# Minibinder substitutions against a NusG-like domain

The target was a NusG-like N-terminal domain-containing protein from Acidobacteriota.

Target sequence: MLIALDDPRLIWLLLRTKPKQETAVVQALAARDVPAYCPRILEPRWHLRAPRGPVPLFPSYVFAQCVVKERFAAVRYCSGVSGIVRFGEALAAVEDEFVFSLREREGERGYVVIAEARRAPSKGSRVRVVHGPLHGLEGVVTQYLPAKDRVRLLLTMVCGVRNVEVDARHIHCA

Starting binder sequence: MSNQEKILEIFFEGMAEEFVHQGKAIREKADSPEEAKEEIAEMAKYYLEIFMMLGASEEEAKELLRKAFEKLEKE

Predicted structure:
Amino acid sequence: MLIALDDPRLIWLLLRTKPKQETAVVQALAARDVPAYCPRILEPRWHLRAPRGPVPLFPSYVFAQCVVKERFAAVRYCSGVSGIVRFGEALAAVEDEFVFSLREREGERGYVVIAEARRAPSKGSRVRVVHGPLHGLEGVVTQYLPAKDRVRLLLTMVCGVRNVEVDARHIHCA
Amino acid sequence: MSNQEKILEIFFEGMAEEFVHQGKAIREKADSPEEAKEEIAEMAKYYLEIFMMLGASEEEAKELLRKAFEKLEKE
């Protein structure tokens, strides 16, 4: 759907910001009563041991929600905004469901954590159980059960080799 | 190509650029070339997960990383 400058709907726009100005732009838009959102992700420690705080998931981009007809200039010329993304002459509209899904992935902590927001485990992967009564045991993934986000593992136990079913969140790659 | 898919392409291209920037930083700060290689490989796995979380197929995510690795190797 094309989004014209005179569109009367409340729409999420995609803003480009100057580098590292994402937080400043969100705060400046909030001061102008324009809801703005910069999704964040916990960056792992690369070659450093100190913890790192959350960083923008999409560097130099901010989502802003406004009625374009009424608020375009306030958004476009906000300090730190370098432009509004377009496809041709139409403004790029970000789907409400996309924004909602990102907020859901951030949860109460306010940022995404990939190590905890696990993707489906691959069949044949070696894994270790990190929580529950089977903690510390290692096995091989035999099946992922997406309906309940559970995994079947082939474990070596004292009683022999067993297939067990565990929560996918309770395993880590070995 | 849908509007949403075009937006995701913008994000994926930016993430690939960030991968290259972080890879250069890792090479400069690592204790050895082998340590840098290991950290860059771990970062690649992390970015693969992000691409797929956002809806990329595994093939798409691997291609984005392959191109990013090529750019990092040249620099």

All structures and binding effects were computed, not measured.

## 1. F11H

In the starting design, the first reference, binder F11 on helix 1 sat against target L14, F58, Y61, F63 and F98. With F11H, predicted binding weakened relative to the reference. H11 hydrogen-bonded to the target's L57 backbone but kept only F58 from that cluster, and binder Q4, I7 and I10 also lost contacts. A polar ring probably suited this hydrophobic patch poorly.

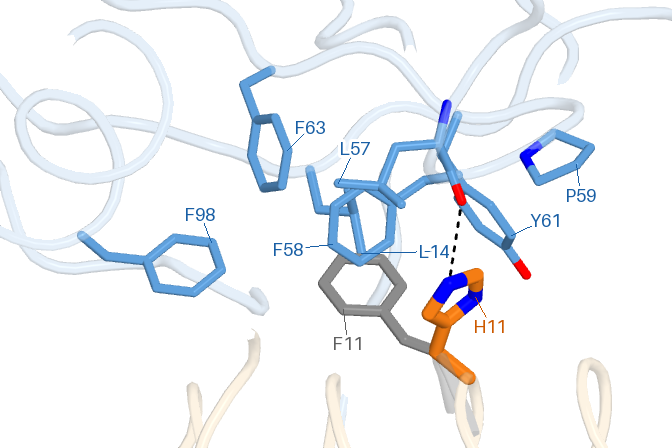
F11H near target L14, F58, Y61, F63 and F98, with the old side chain gray, the new one orange and target residues blue. In every panel, a dashed line is a polar contact in that particular model; the text counts only contacts that most of the models share.

## 2. A25P/Y46L

Binder A25 had no steady target contact, while Y46 on helix 2 lay against target I41, P44, W46 and I114. A25P/Y46L gave roughly equal predicted affinity and was not kept. P25 made no steady contact either, and L46 retained every partner but I41, suggesting that a smaller hydrophobe could cover much of this surface.

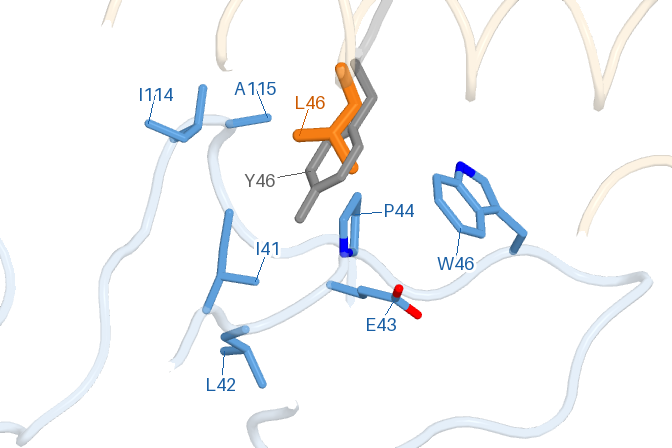
Y46L beside target I41, P44, W46 and I114.

## 3. F11P/E39T

Binder F11 occupied the hydrophobic cluster, and E39 on helix 2 touched target W46 and hydrogen-bonded to H47. Modelling placed F11P/E39T far below the reference. P11 lost target F63 and F98, T39 kept only W46, and binder N3, Q4 and K6 lost contacts. Proline may have distorted helix 1, though the two substitutions were not separated.

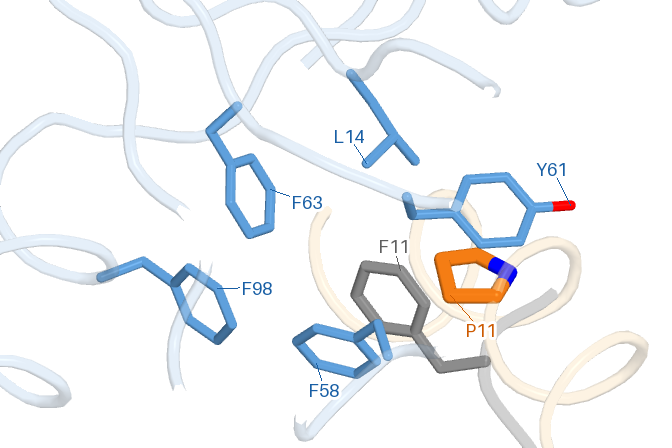
F11P among target L14, F58, Y61, F63 and F98.

## 4. I7N/M15F

On helix 1, binder I7 met target F87, A92 and V94, and M15 met L57 and F58. I7N/M15F was predicted to bind much more weakly than the reference. N7 only grazed target M1 and V94, while F15 touched F58 and P59. Binder E17 gained a salt bridge to target R16, but N3 and Q4 lost their packing. Putting an amide on a nonpolar surface was a plausible cause, although F15 may have contributed.

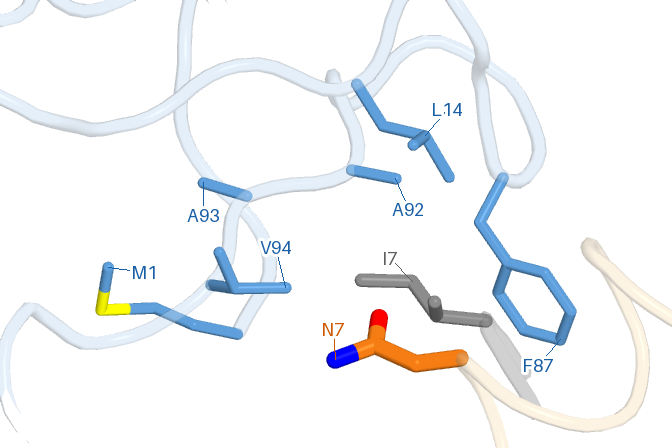
I7N near target M1, F87, A92 and V94.

## 5. F11S/M15V/I26Y

Binder F11 and M15 both touched target F58, among other residues, whereas I26 had no steady partner. F11S/M15V/I26Y brought a large loss in predicted affinity. The mutant could not be placed reliably on the target, so its contacts were unknown. Shrinking two neighboring hydrophobes may have left the cluster uncovered.

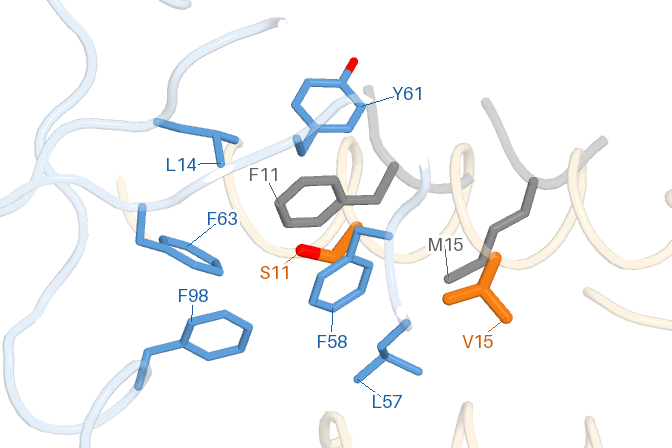
F11S and M15V with target L14, L57, F58, Y61, F63 and F98.

## 6. I50L

Binder I50 on helix 2 rested on target I41. Modelling placed I50L above the reference, and it became the new reference. L50 touched target I114 instead. Leucine branches farther from the backbone and favors helices more than isoleucine does, so either fit or helix stability could have helped; the exchange of partners alone did not explain the gain.

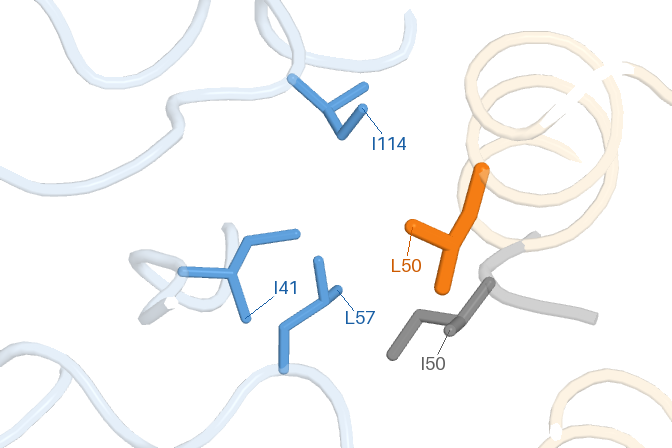
I50L beside target I41, L57 and I114.

## 7. E42D/Y46N

Binder E42 only brushed target W46, while binder Y46 now lay against P44, W46 and I114. With E42D/Y46N, predicted binding weakened sharply. D42 had no steady contact and N46 kept only target I114, although binder L50 picked up I41 and L57. Since position 42 had touched so little, the likelier cause was the loss of a broad surface against target P44 and W46.

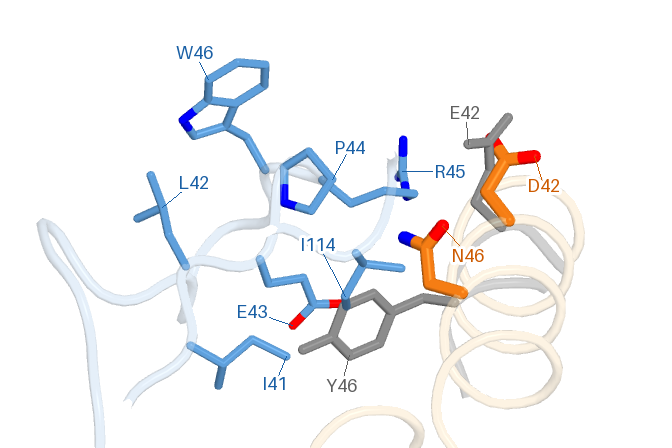
Y46N and E42D near target I41, P44, W46 and I114.

## 8. K6R/Y46F

Binder K6 leaned on target F87, and Y46 on P44, W46 and I114. K6R/Y46F was about even with the reference in predicted affinity and was not kept. R6 still met target F87, while F46 held tyrosine's partners and added I41. The hydroxyl therefore seemed dispensable.

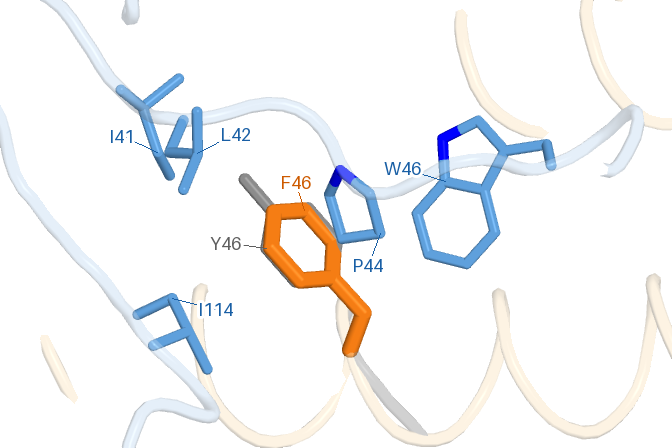
Y46F near target I41, P44, W46 and I114, with the old binder laid onto the new pose.

## 9. N3V/F11L/Y46F

Binder N3 touched target F87 and hydrogen-bonded to the M1 backbone. F11 sat in the hydrophobic cluster, and Y46 against target P44, W46 and I114. Modelling ranked N3V/F11L/Y46F above the reference, and all three substitutions were carried forward.

V3 nestled against target M1, L2, F87 and A92. L11 kept the cluster except F63, and F46 again added I41. Binder E18 also reached target P59, and Q22 hydrogen-bonded to R49. Broader nonpolar packing at position 3 was an attractive explanation, but no substitution was isolated.

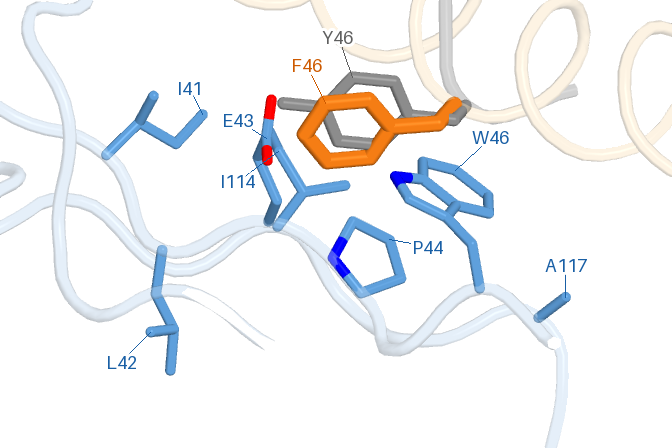
Y46F beside target I41, E43, P44, W46 and I114.

## 10. E49K

Binder E49 on helix 2 made only glancing contact with target I114. With E49K, predicted binding was essentially unchanged, and the reference stayed. K49 lay along target I114 and formed a salt bridge with E116. That pair may have been too exposed to water to add much.

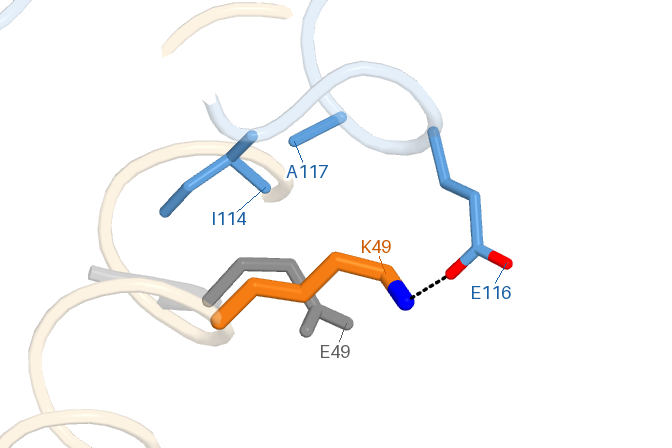
E49K near target I114, E116 and A117.

## 11. K6A/L8V

Binder K6 and L8 touched target F87 and F98, respectively. K6A/L8V left predicted affinity about the same and was not adopted. Both smaller residues kept their partners, though binder Q22 no longer packed against target R49. Long side chains appeared unnecessary at these two positions.

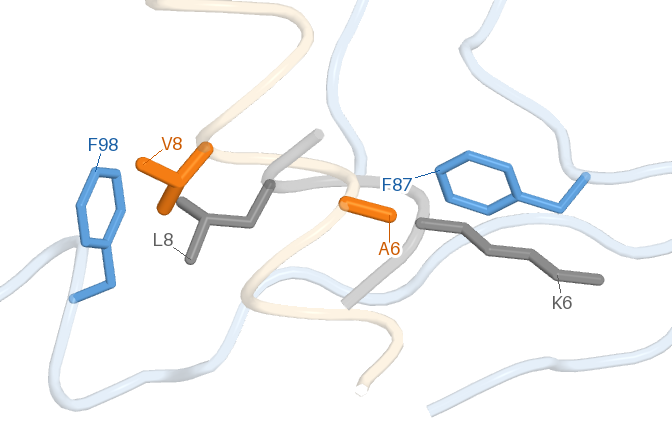
K6A and L8V with target F87 and F98.

## 12. E39D

Binder E39 lay along the target's W46, H47 and L48 loop, hydrogen-bonding to the backbone of the last two. Modelling placed E39D about level with the reference, which was retained. The shorter D39 only skimmed target W46. Binder Q22 also lost its hydrogen bond to target R49, and E35 its contact with L48. These interactions apparently contributed little overall.

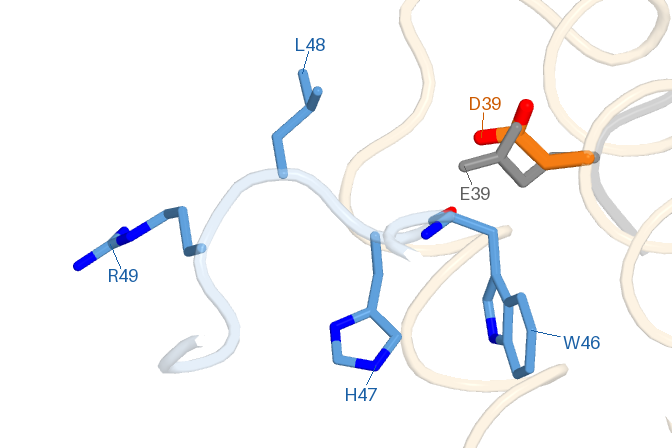
E39D beside target W46, H47, L48 and R49.

## 13. V3N/E39D/L54Q

Binder V3 touched target M1, L2, F87 and A92, E39 held the W46 loop, and L54 on helix 2 met F58. V3N/E39D/L54Q was predicted to bind more weakly than the reference. The pose shifted: N3 kept only target F87, D39 touched H47, and Q54 traded F58 for a hydrogen bond to R105. Because E39D alone had been neutral, lost nonpolar packing at position 3, 54 or both was the likelier cause.

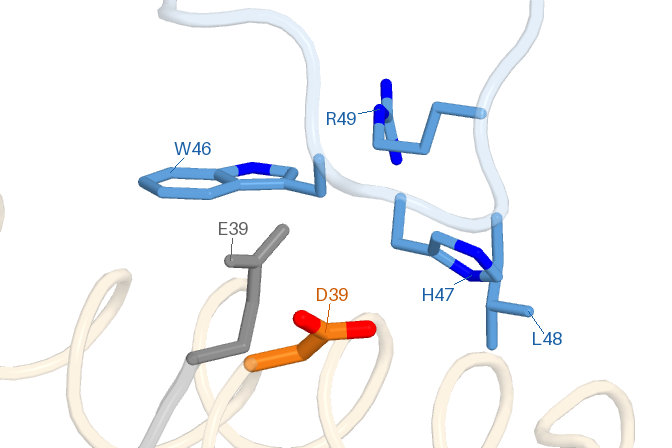
E39D with the target loop residues W46, H47, L48 and R49.

## 14. L11E/E49W

Binder L11 sat against target L14, F58, Y61 and F98, while E49 lightly touched I114. L11E/E49W caused a steep drop in predicted affinity. No dependable binding pose emerged. Burying a carboxylate in the hydrophobic cluster would be costly, in line with the earlier polar replacements at position 11, but a role for the bulky W49 could not be excluded.

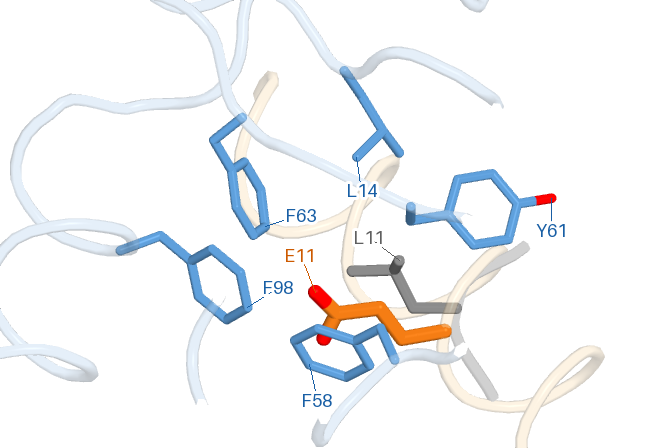
L11E among target L14, F58, Y61, F63 and F98, with the mutant laid onto the earlier design's pose.

## 15. Q4I/L8Y/L11M

Binder Q4 touched target V94 and E95 and hydrogen-bonded to the A93 and E95 backbone. L8 met target F98, and L11 occupied the cluster. Modelling put Q4I/L8Y/L11M far beneath the reference.

I4 gave up the hydrogen bonds and joined Y8 on target F98, while M11 exchanged F98 for F63. Binder V3 lost target A92, and Q22 lost R49. The missing backbone bonds or crowding around F98 may have been responsible, but the substitutions were not tested singly.

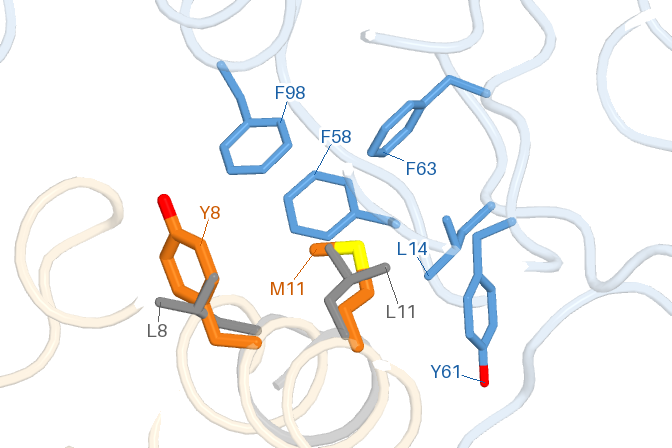
L11M and L8Y near target L14, F58, Y61, F63 and F98.

## 16. Q22K/K29Y

Farther along helix 1, binder Q22 hydrogen-bonded to target E43 and R49, and K29 scarcely reached L48. Q22K/K29Y improved predicted binding and became the reference.

K22 formed a salt bridge with target E43, and Y29 lay against H47 and R49. Binder A25 gained target H47, and I26 gained W46 and H47, while E39 lost H47 and E35 lost L48. Helix 1 thus took over much of this loop contact from helix 2. The charge pair, the added packing or both may have helped.

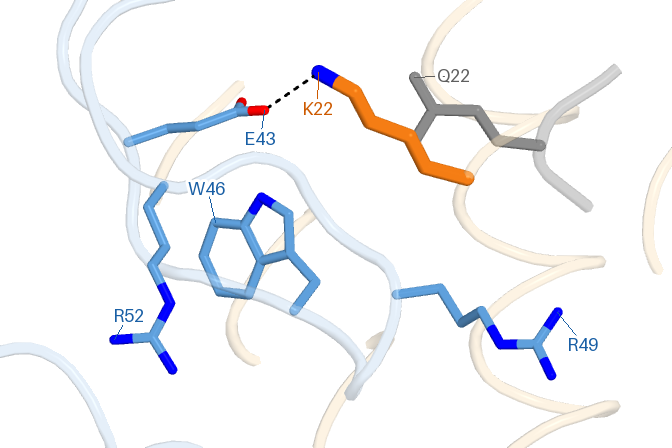
Q22K near target E43, W46, R49 and R52.

## Final design and target preferences

The best design carried N3V/F11L/Q22K/K29Y/Y46F/I50L. It was predicted to bind far better than the start, with a confidently modelled interface.

Final binder sequence: MSVQEKILEILFEGMAEEFVHKGKAIREYADSPEEAKEEIAEMAKFYLELFMMLGASEEEAKELLRKAFEKLEKE

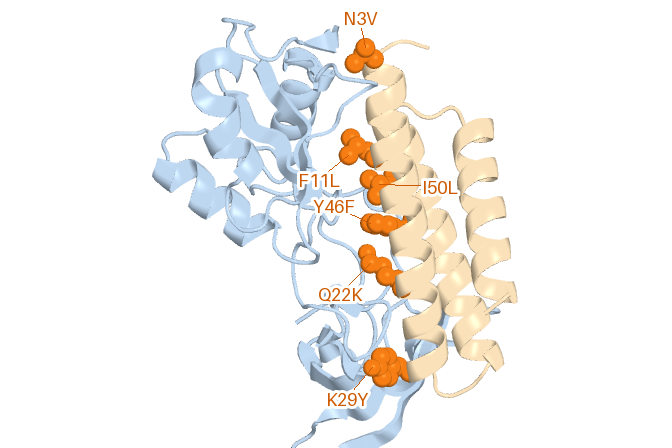
The whole final complex, with the target pale blue, the binder pale orange and side chains that differ from the start as orange spheres.

The predictions favored a nonpolar face on binder helix 1. Position 11 suited leucine or phenylalanine against target L14, F58, Y61 and F98. Valine at 3 and isoleucine at 7 covered the patch around target F87 and A92, with Q4 bonding to the nearby backbone. Lysine at 22 and tyrosine at 29 were favored as a pair, facing target E43 and the H47 loop.

On helix 2, the predictions favored phenylalanine, tyrosine or leucine at 46 against target P44 and W46, and leucine at 50 near I41, L57 and I114. Leucine remained at 54 against target F58. Binder positions 6, 8, 39 and 49 tolerated some substitutions without predicted benefit.

The clearest thing to avoid was a polar residue or proline at binder position 11. Mutants with small polar residues at 7 or 46, with N3 and Q54 together, or with I4, Y8 and M11 together also fared worse in the predictions, though always with several changes at once. A new hydrogen bond or salt bridge did not appear to compensate for lost hydrophobic packing.